The starting design is a 67-residue minibinder that lays one strand along a strand of its target, a cupin domain-containing protein from Actinomycetota, and rests two helices on the adjoining sheet.

Target: MGATLYELAPDAPETRMHMHFGAEEMFFVLSGRPLFRNQQGNEELAPGDFVFCPEGRAGLHTFSNPTEEPAQILAISAGSFPDVVAYPEHGYAWVATRDPDPELLARGGDPGIIARFEIPIE

Starting binder: DEFFDPEFFDGFEILRSVELTLDEFLELVYEIMKENGFSEENYEEIVAVLKKASKKGIKFRVRRVIR

The two are predicted to dock like this:
Amino acid sequence: MGATLYELAPDAPETRMHMHFGAEEMFFVLSGRPLFRNQQGNEELAPGDFVFCPEGRAGLHTFSNPTEEPAQILAISAGSFPDVVAYPEHGYAWVATRDPDPELLARGGDPGIIARFEIPIE
Amino acid sequence: DEFFDPEFFDGFEILRSVELTLDEFLELVYEIMKENGFSEENYEEIVAVLKKASKKGIKFRVRRVIR
């Protein structure tokens, strides 16, 4: 859980669509016009817009920046470990904690991964 | 750091994740908000949220998506 400033380059492709089962996220657009996608479709955002992604499927989302300008997004996540992050378009999920399994090697991350498993592709 | 799944960012040149102190993070956010026409009141609201989060011991990061 944390606060992250994302800087998306022009034409940055979509991140993987995902949902969190142990966390909720808020995204606040500081600059640019990033494209937000959820199960309802695409929405271009602008500075001052925010998006709330609750735990679970209602919070399934991804971002891209299909524009000639960079975009900057403030993300704030709240929740507790362990978290489960699922990527239904790619068919996998993982479990995140503060005490990572070194053999799974989620290096450079806080939190780290302790398990990864397949789920049905959607 | 939040999760990095290399498959999550396939095709990106480099995603850099740089941890900042709260003060460094606030300074960066201020400059961006000022450049994009936000009021001082808008910024003060963000500061309040981030300070509350900092008291819970969360980390502050910049992540850059280059491609």
């Amino acid at each position: 859980m944390g606060a992250t400033l994302y800087e998306l380059a022009p034409d940055a492709p979509e991140t993987r669509m995902h949902m969190h089962f142990g966390a909720e996220e808020m995204f606040f657009v500081l600059s640019g016009r990033p494209l937000f996608r959820n199960q309802q479709g695409n929405e271009e955002l602008a500075p001052g817009d925010f998006v709330f992604c609750p735990e679970g499927r209602a919070g399934l989302h991804t971002f891209s920046n299909p524009t000639e300008e960079p975009a900057q997004i403030l993300a704030i996540s709240a929740g507790s470990f362990p978290d489960v992050v699922a990527y239904p378009e790619h068919g996998y999920a993982w479990v995140a904690t503060r005490d990572p399994d070194p053999e799974l090697l989620a290096r450079g991350g806080d939190p780290g991964i302790i398990a990864r498993f397949e789920i049905p592709i959607e | 750091d939040e999760f990095f799944d290399p498959e999550f960012f396939d095709g990106f040149e480099i995603l850099r994740s740089v941890e900042l102190t709260l003060d460094e993070f606030l300074e960066l956010v201020y400059e961006i908000m000022k450049e994009n026409g936000f009021s001082e009141e808008n910024y003060e609201e963000i500061v309040a949220v981030l300070k509350k989060a900092s008291k819970k011991g969360i980390k502050f990061r910049v992540r850059r998506v280059i491609r």

Binder K59, R61, R63 and V65 form backbone hydrogen bonds along target A3, L5, E7 and A9. From the helices, binder F25, I32, I46 and L50 cover a nonpolar patch that includes target L5, F28, L30, L74 and I76. In the binder's N-terminal loop, F3 touches target W94 and E7 pairs with target R116. Nothing here is measured in a lab: every structure and outcome is a computed prediction.

The variant V65→L is classed as affinity-neutral in the prediction. This binder strand position keeps its backbone bonds to target E7 and A9, while the longer side chain trades target L8 for Y6. One nonpolar contact appears to replace another, and the starting design remains the current lead.

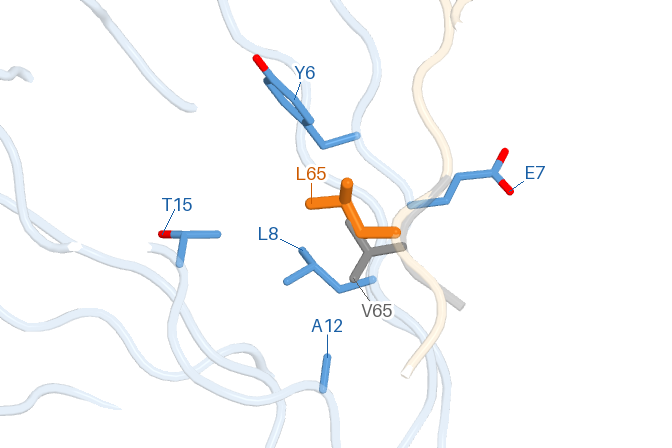
V65→L near target Y6, E7 and L8, with the old side chain gray, the new one orange and target residues blue. Here and below, any dashes link polar atoms that lie close in one sampled model; a bond that most other predictions lack is treated as absent in the text.

Predicted affinity after F25→Q stands far below that of the current lead. In the first helix, the phenylalanine lies against target A3, T4, L5 and L74; with glutamine, the binder cannot be placed reliably. A polar amide is probably a poor substitute for a ring on this largely hydrophobic surface.

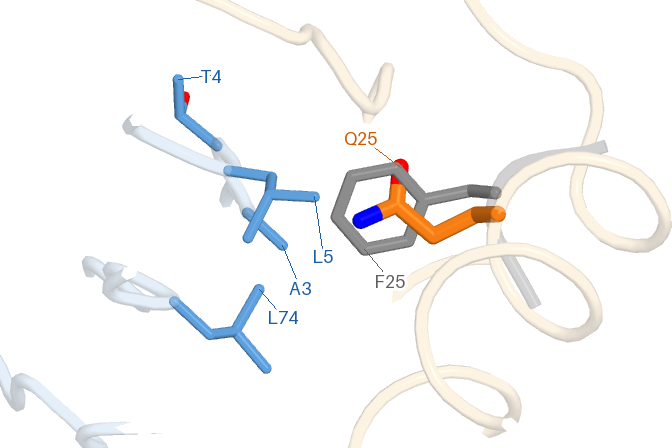
F25→Q with target A3, T4, L5 and L74.

Against the target, the R61→E variant is predicted to perform better than the current lead. This strand residue keeps its backbone bonds to target A3 and L5 and now leans on T4. The binder shifts: its F12 reaches target A12, its L28 leaves target L5, and its K59 loses a salt bridge to target D110. Negative charge may suit this position better, and the swap is kept.

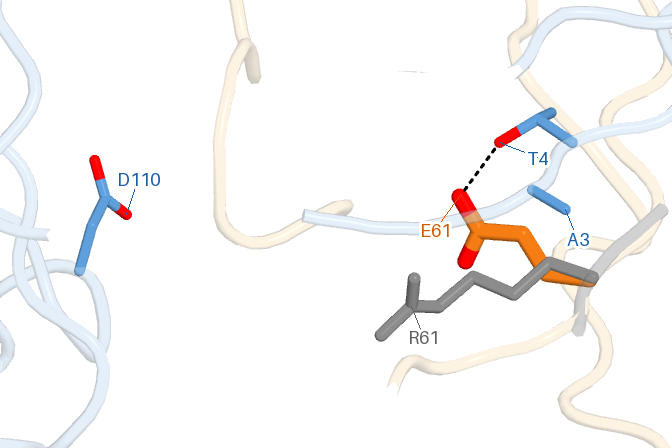
R61→E with target A3, T4 and D110.

P6→W + R63→N + R64→K enters as a large predicted regression from the current lead. The loop tryptophan finds target G109, but on the strand, asparagine drops a hydrogen bond to target Y6 and lysine loses the salt bridge to target E7. The binder also moves, taking its F12 off target A12 and P13. No single swap can be blamed.

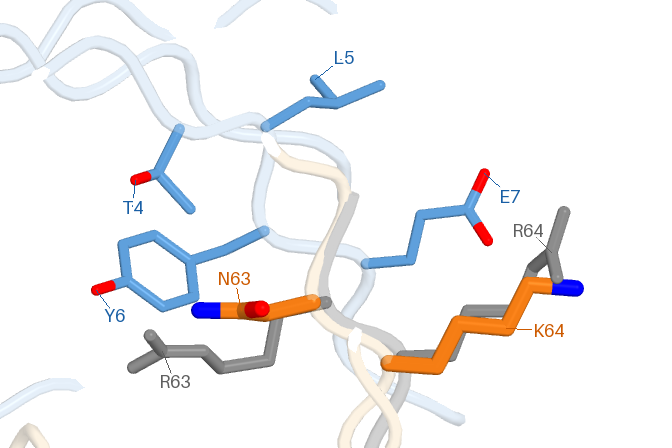
R63→N + R64→K with target T4, L5, Y6 and E7.

Against the current lead, P6→G + R63→I + V65→F likely loses heavily on predicted binding. Isoleucine cannot make arginine's hydrogen bond to target Y6, and phenylalanine gains contact with that ring while losing the backbone bond to target A9. Glycine, like the proline before it, has no stable partner, though it may loosen the loop. Binder F12 again comes away as the pose changes.

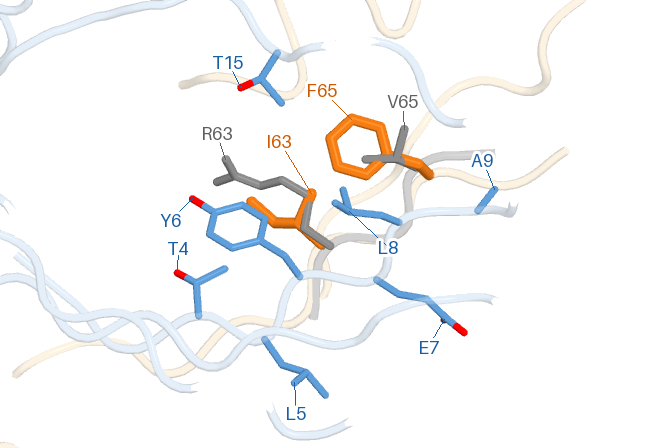
R63→I + V65→F along target T4 through A9.

The variant L28→R is classed as affinity-enhancing in the prediction. The leucine, in the first helix, has no lasting contact in the current lead, whereas arginine lies on target L5 and forms a salt bridge with target E7. Its long stem and charged tip plausibly suit this pairing of nonpolar and acidic neighbours. Although binder R63 loses its hydrogen bond to target Y6, R28 is carried forward with E61.

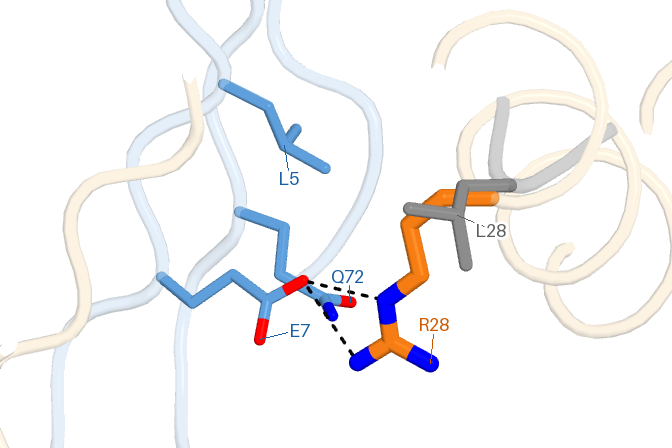
L28→R with target L5, E7 and Q72.

Computed affinity after E61→R stands below that of the current lead. The restored arginine keeps the strand pairing and still touches target T4, but lacks the hydrogen bond that glutamate now makes to it, which may explain the preference. Loop contacts present in the current lead also disappear: binder F4 with target Y6, and binder D5 with target R16.

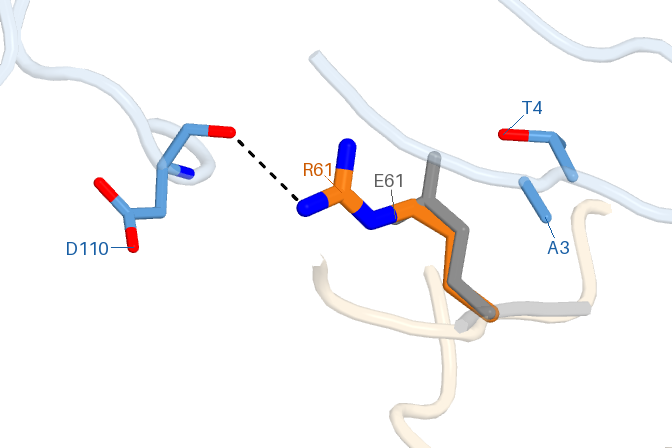
E61→R with target A3, T4 and D110.

Against the target, the D10→E + R63→V + V65→L variant is predicted to perform far worse than the current lead. The loop glutamate gains a salt bridge to target R16, and both strand positions keep their partners. However, the binder repositions, pulling its E2 from target W94 and its F3 from target R16 and H18. These losses may outweigh the new charge pair.

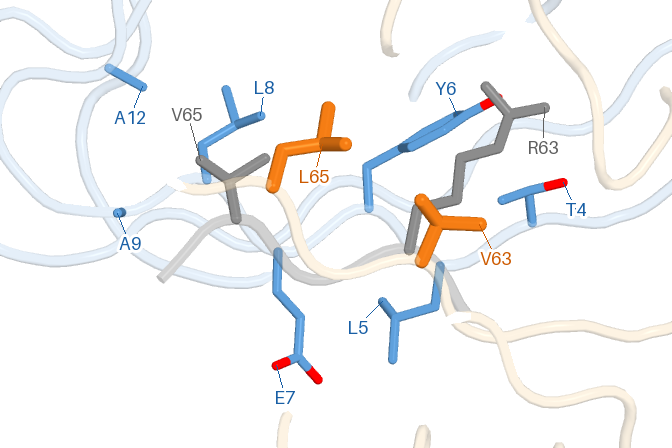
R63→V + V65→L along target T4 through A9.

V65→L, now on the binder carrying R28 and E61, enters as a large predicted regression from the current lead. Leucine keeps the backbone bonds and the contact with target L8, yet the pose changes and binder E2 and F3 lose the same loop contacts. A swap that is neutral in the starting design is costly here, perhaps because this pose has less room for extra bulk.

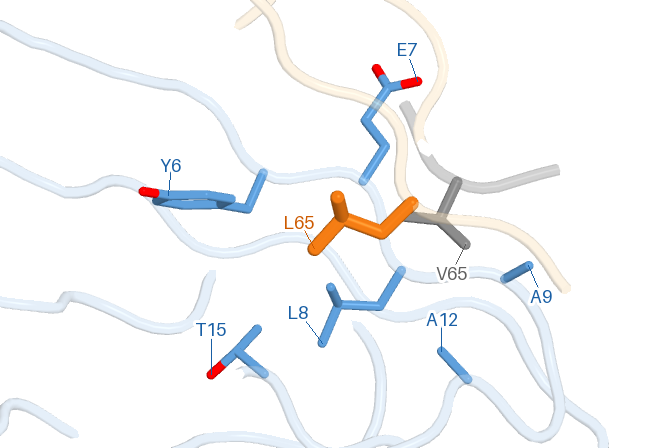
V65→L with target E7, L8, A9 and A12.

Against the current lead, D5→S + P6→Q + I66→K likely loses on predicted binding by a wide margin. Serine gives up aspartate's salt bridge to target R16 and only grazes target W94, while glutamine finds no regular partner. The strand lysine merely brushes target A9, A12 and P13. Binder F9 gains target Y87 and W94 as binder E2 and F3 lose contacts, apparently a poor exchange.

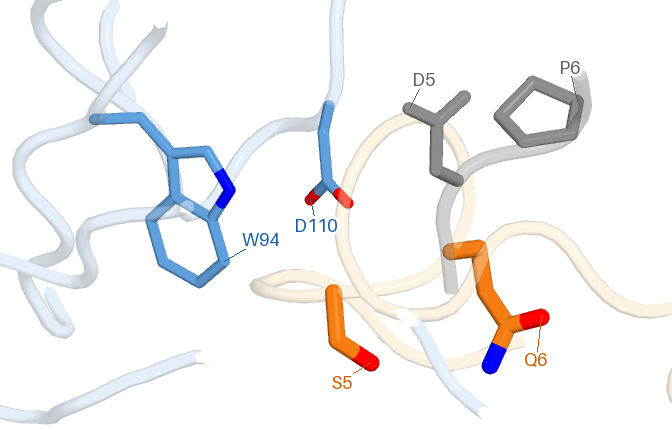
D5→S + P6→Q with target W94 and D110, the old binder overlaid on the new pose.

The variant E2→D + R28→H + V65→L is classed as affinity-reducing in the prediction. Binder E2 reaches target R16, Y92, W94 and R116, whereas the shorter aspartate settles on target H18. Histidine loses the salt bridge to target E7 and scarcely reaches target L5, while leucine adds target A12. Reduced reach at binder positions 2 and 28 is a possible cause, though the swaps are not separated.

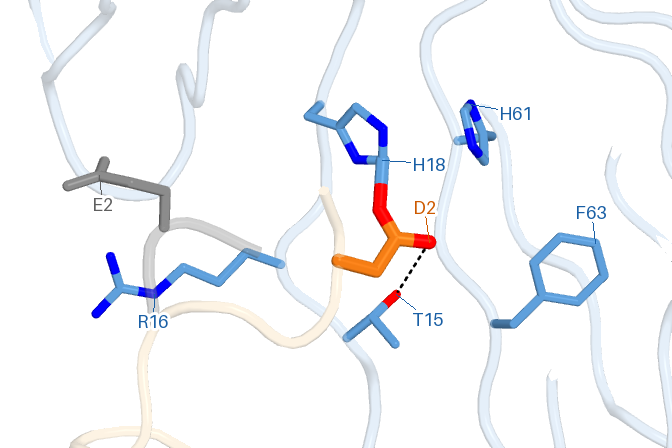
E2→D with target T15, R16 and H18, the old binder overlaid on the new pose.

Modelled affinity after F3→Y stands below that of the current lead. The loop phenylalanine nestles among target Y6, T15, H18 and F63, with a backbone bond to target R16. Tyrosine holds none of these, and neighbouring binder E2 and F4 lose contacts too. The added hydroxyl may be hard to accommodate in this particular arrangement.

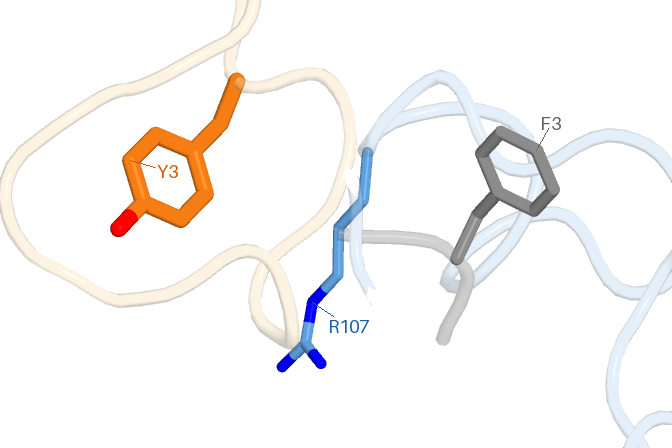
F3→Y with target R107, the old binder overlaid on the new pose.

Against the target, the E7→A variant is expected to perform far worse than the current lead. Binder E7 no longer has a consistent target partner, and alanine has none either, so direct contacts do not explain the drop. Binder E2, F3 and F4 all lose interactions, suggesting an effect on the loop's shape.

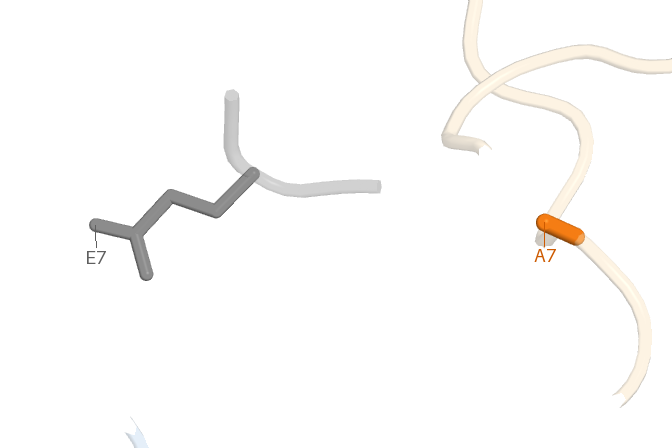
Binder E7→A, the old binder overlaid on the new pose, with no target residue near enough to draw.

P6→Q enters as a large predicted regression from the current lead. Proline only skims target R16, and glutamine makes no lasting contact, yet binder E2 leaves target W94 and binder F3 leaves target R16 and H18. Proline's restricted backbone may hold the loop in position, which fits the poor results of the variants carrying tryptophan or glycine here.

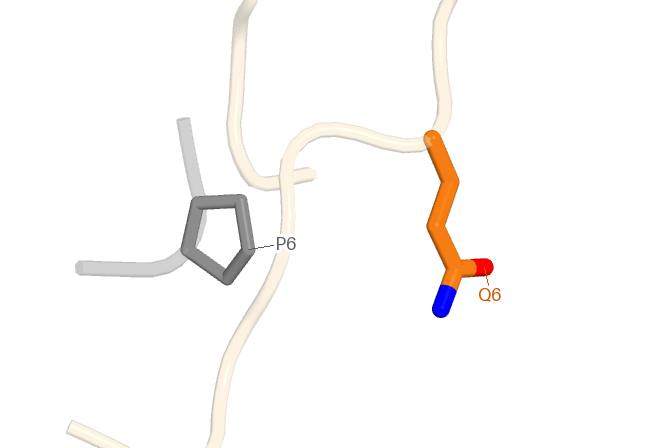
P6→Q, the old binder overlaid on the new pose, with no target residue near enough to draw.

Against the current lead, F3→Y + D10→E + R63→V likely wins on predicted binding. This time tyrosine keeps the backbone bond to target R16 and the contact with H18, exchanging target Y6, T15 and F63 for Y87. The glutamate has no fixed partner, and valine, a good strand former, preserves the contacts along target T4 through E7. Since the tyrosine alone is unfavourable, its effect appears to depend on its companions. All three swaps are kept.

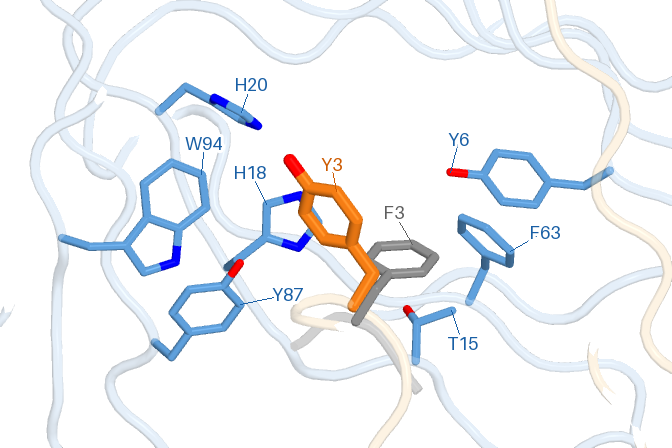
F3→Y with target Y6, T15, H18, F63 and Y87.

The variant S54→A is classed as strongly affinity-reducing in the prediction. Neither residue at this site in the second helix stays in touch with the target, yet the binder shifts and its E2 loses target R16, Y92 and W94. The local contacts offer no explanation, and serine stays.

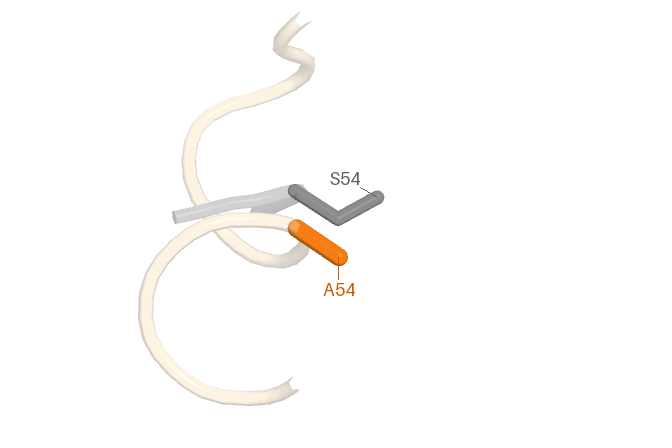
S54→A, with no target residue near enough to draw.

The best design overall carries F3→Y + D10→E + L28→R + R61→E + R63→V. Its interface is modelled with confidence, and it is predicted to bind far better than the start.

Final binder: DEYFDPEFFEGFEILRSVELTLDEFLERVYEIMKENGFSEENYEEIVAVLKKASKKGIKFEVVRVIR

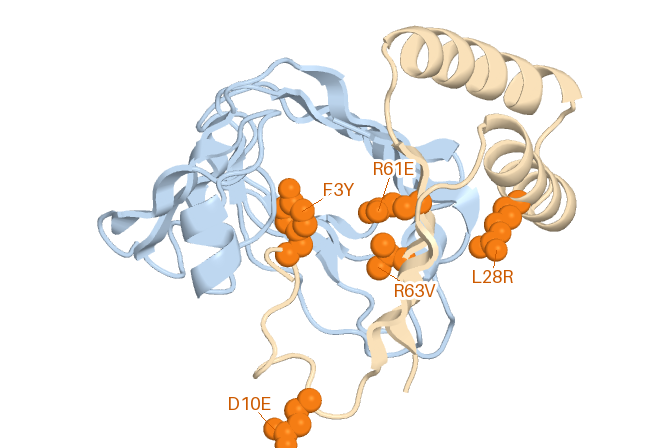
The whole final complex, with the target pale blue, the binder pale orange and the changed side chains as orange spheres.

The predictions favor a binder that pairs its residues 59 to 65 with target A3 through A9 and covers the neighbouring sheet with hydrophobic side chains. On the binder strand, they favor glutamate at 61 beside target T4 and compact valine at 65, with valine accepted at 63 and R64 paired with target E7. On the helices, they favor aromatic F25, accompanied by nonpolar I32, I46 and L50. Arginine is preferred at 28, where it reaches target L5, although its salt bridge is absent from the final model.

The binder's N-terminal loop is the most easily dislodged part. Its favored arrangement has acidic E2 and D5 facing target R116 and R16 respectively, and aromatic rings at 3, 4, 9 and 12, with tyrosine at 3 supported only alongside E10 and V63. The predictions argue against a polar residue at binder position 25, extra bulk at 65 once the loop is docked, and replacing binder P6, E7 or S54 merely because they make little contact with the target.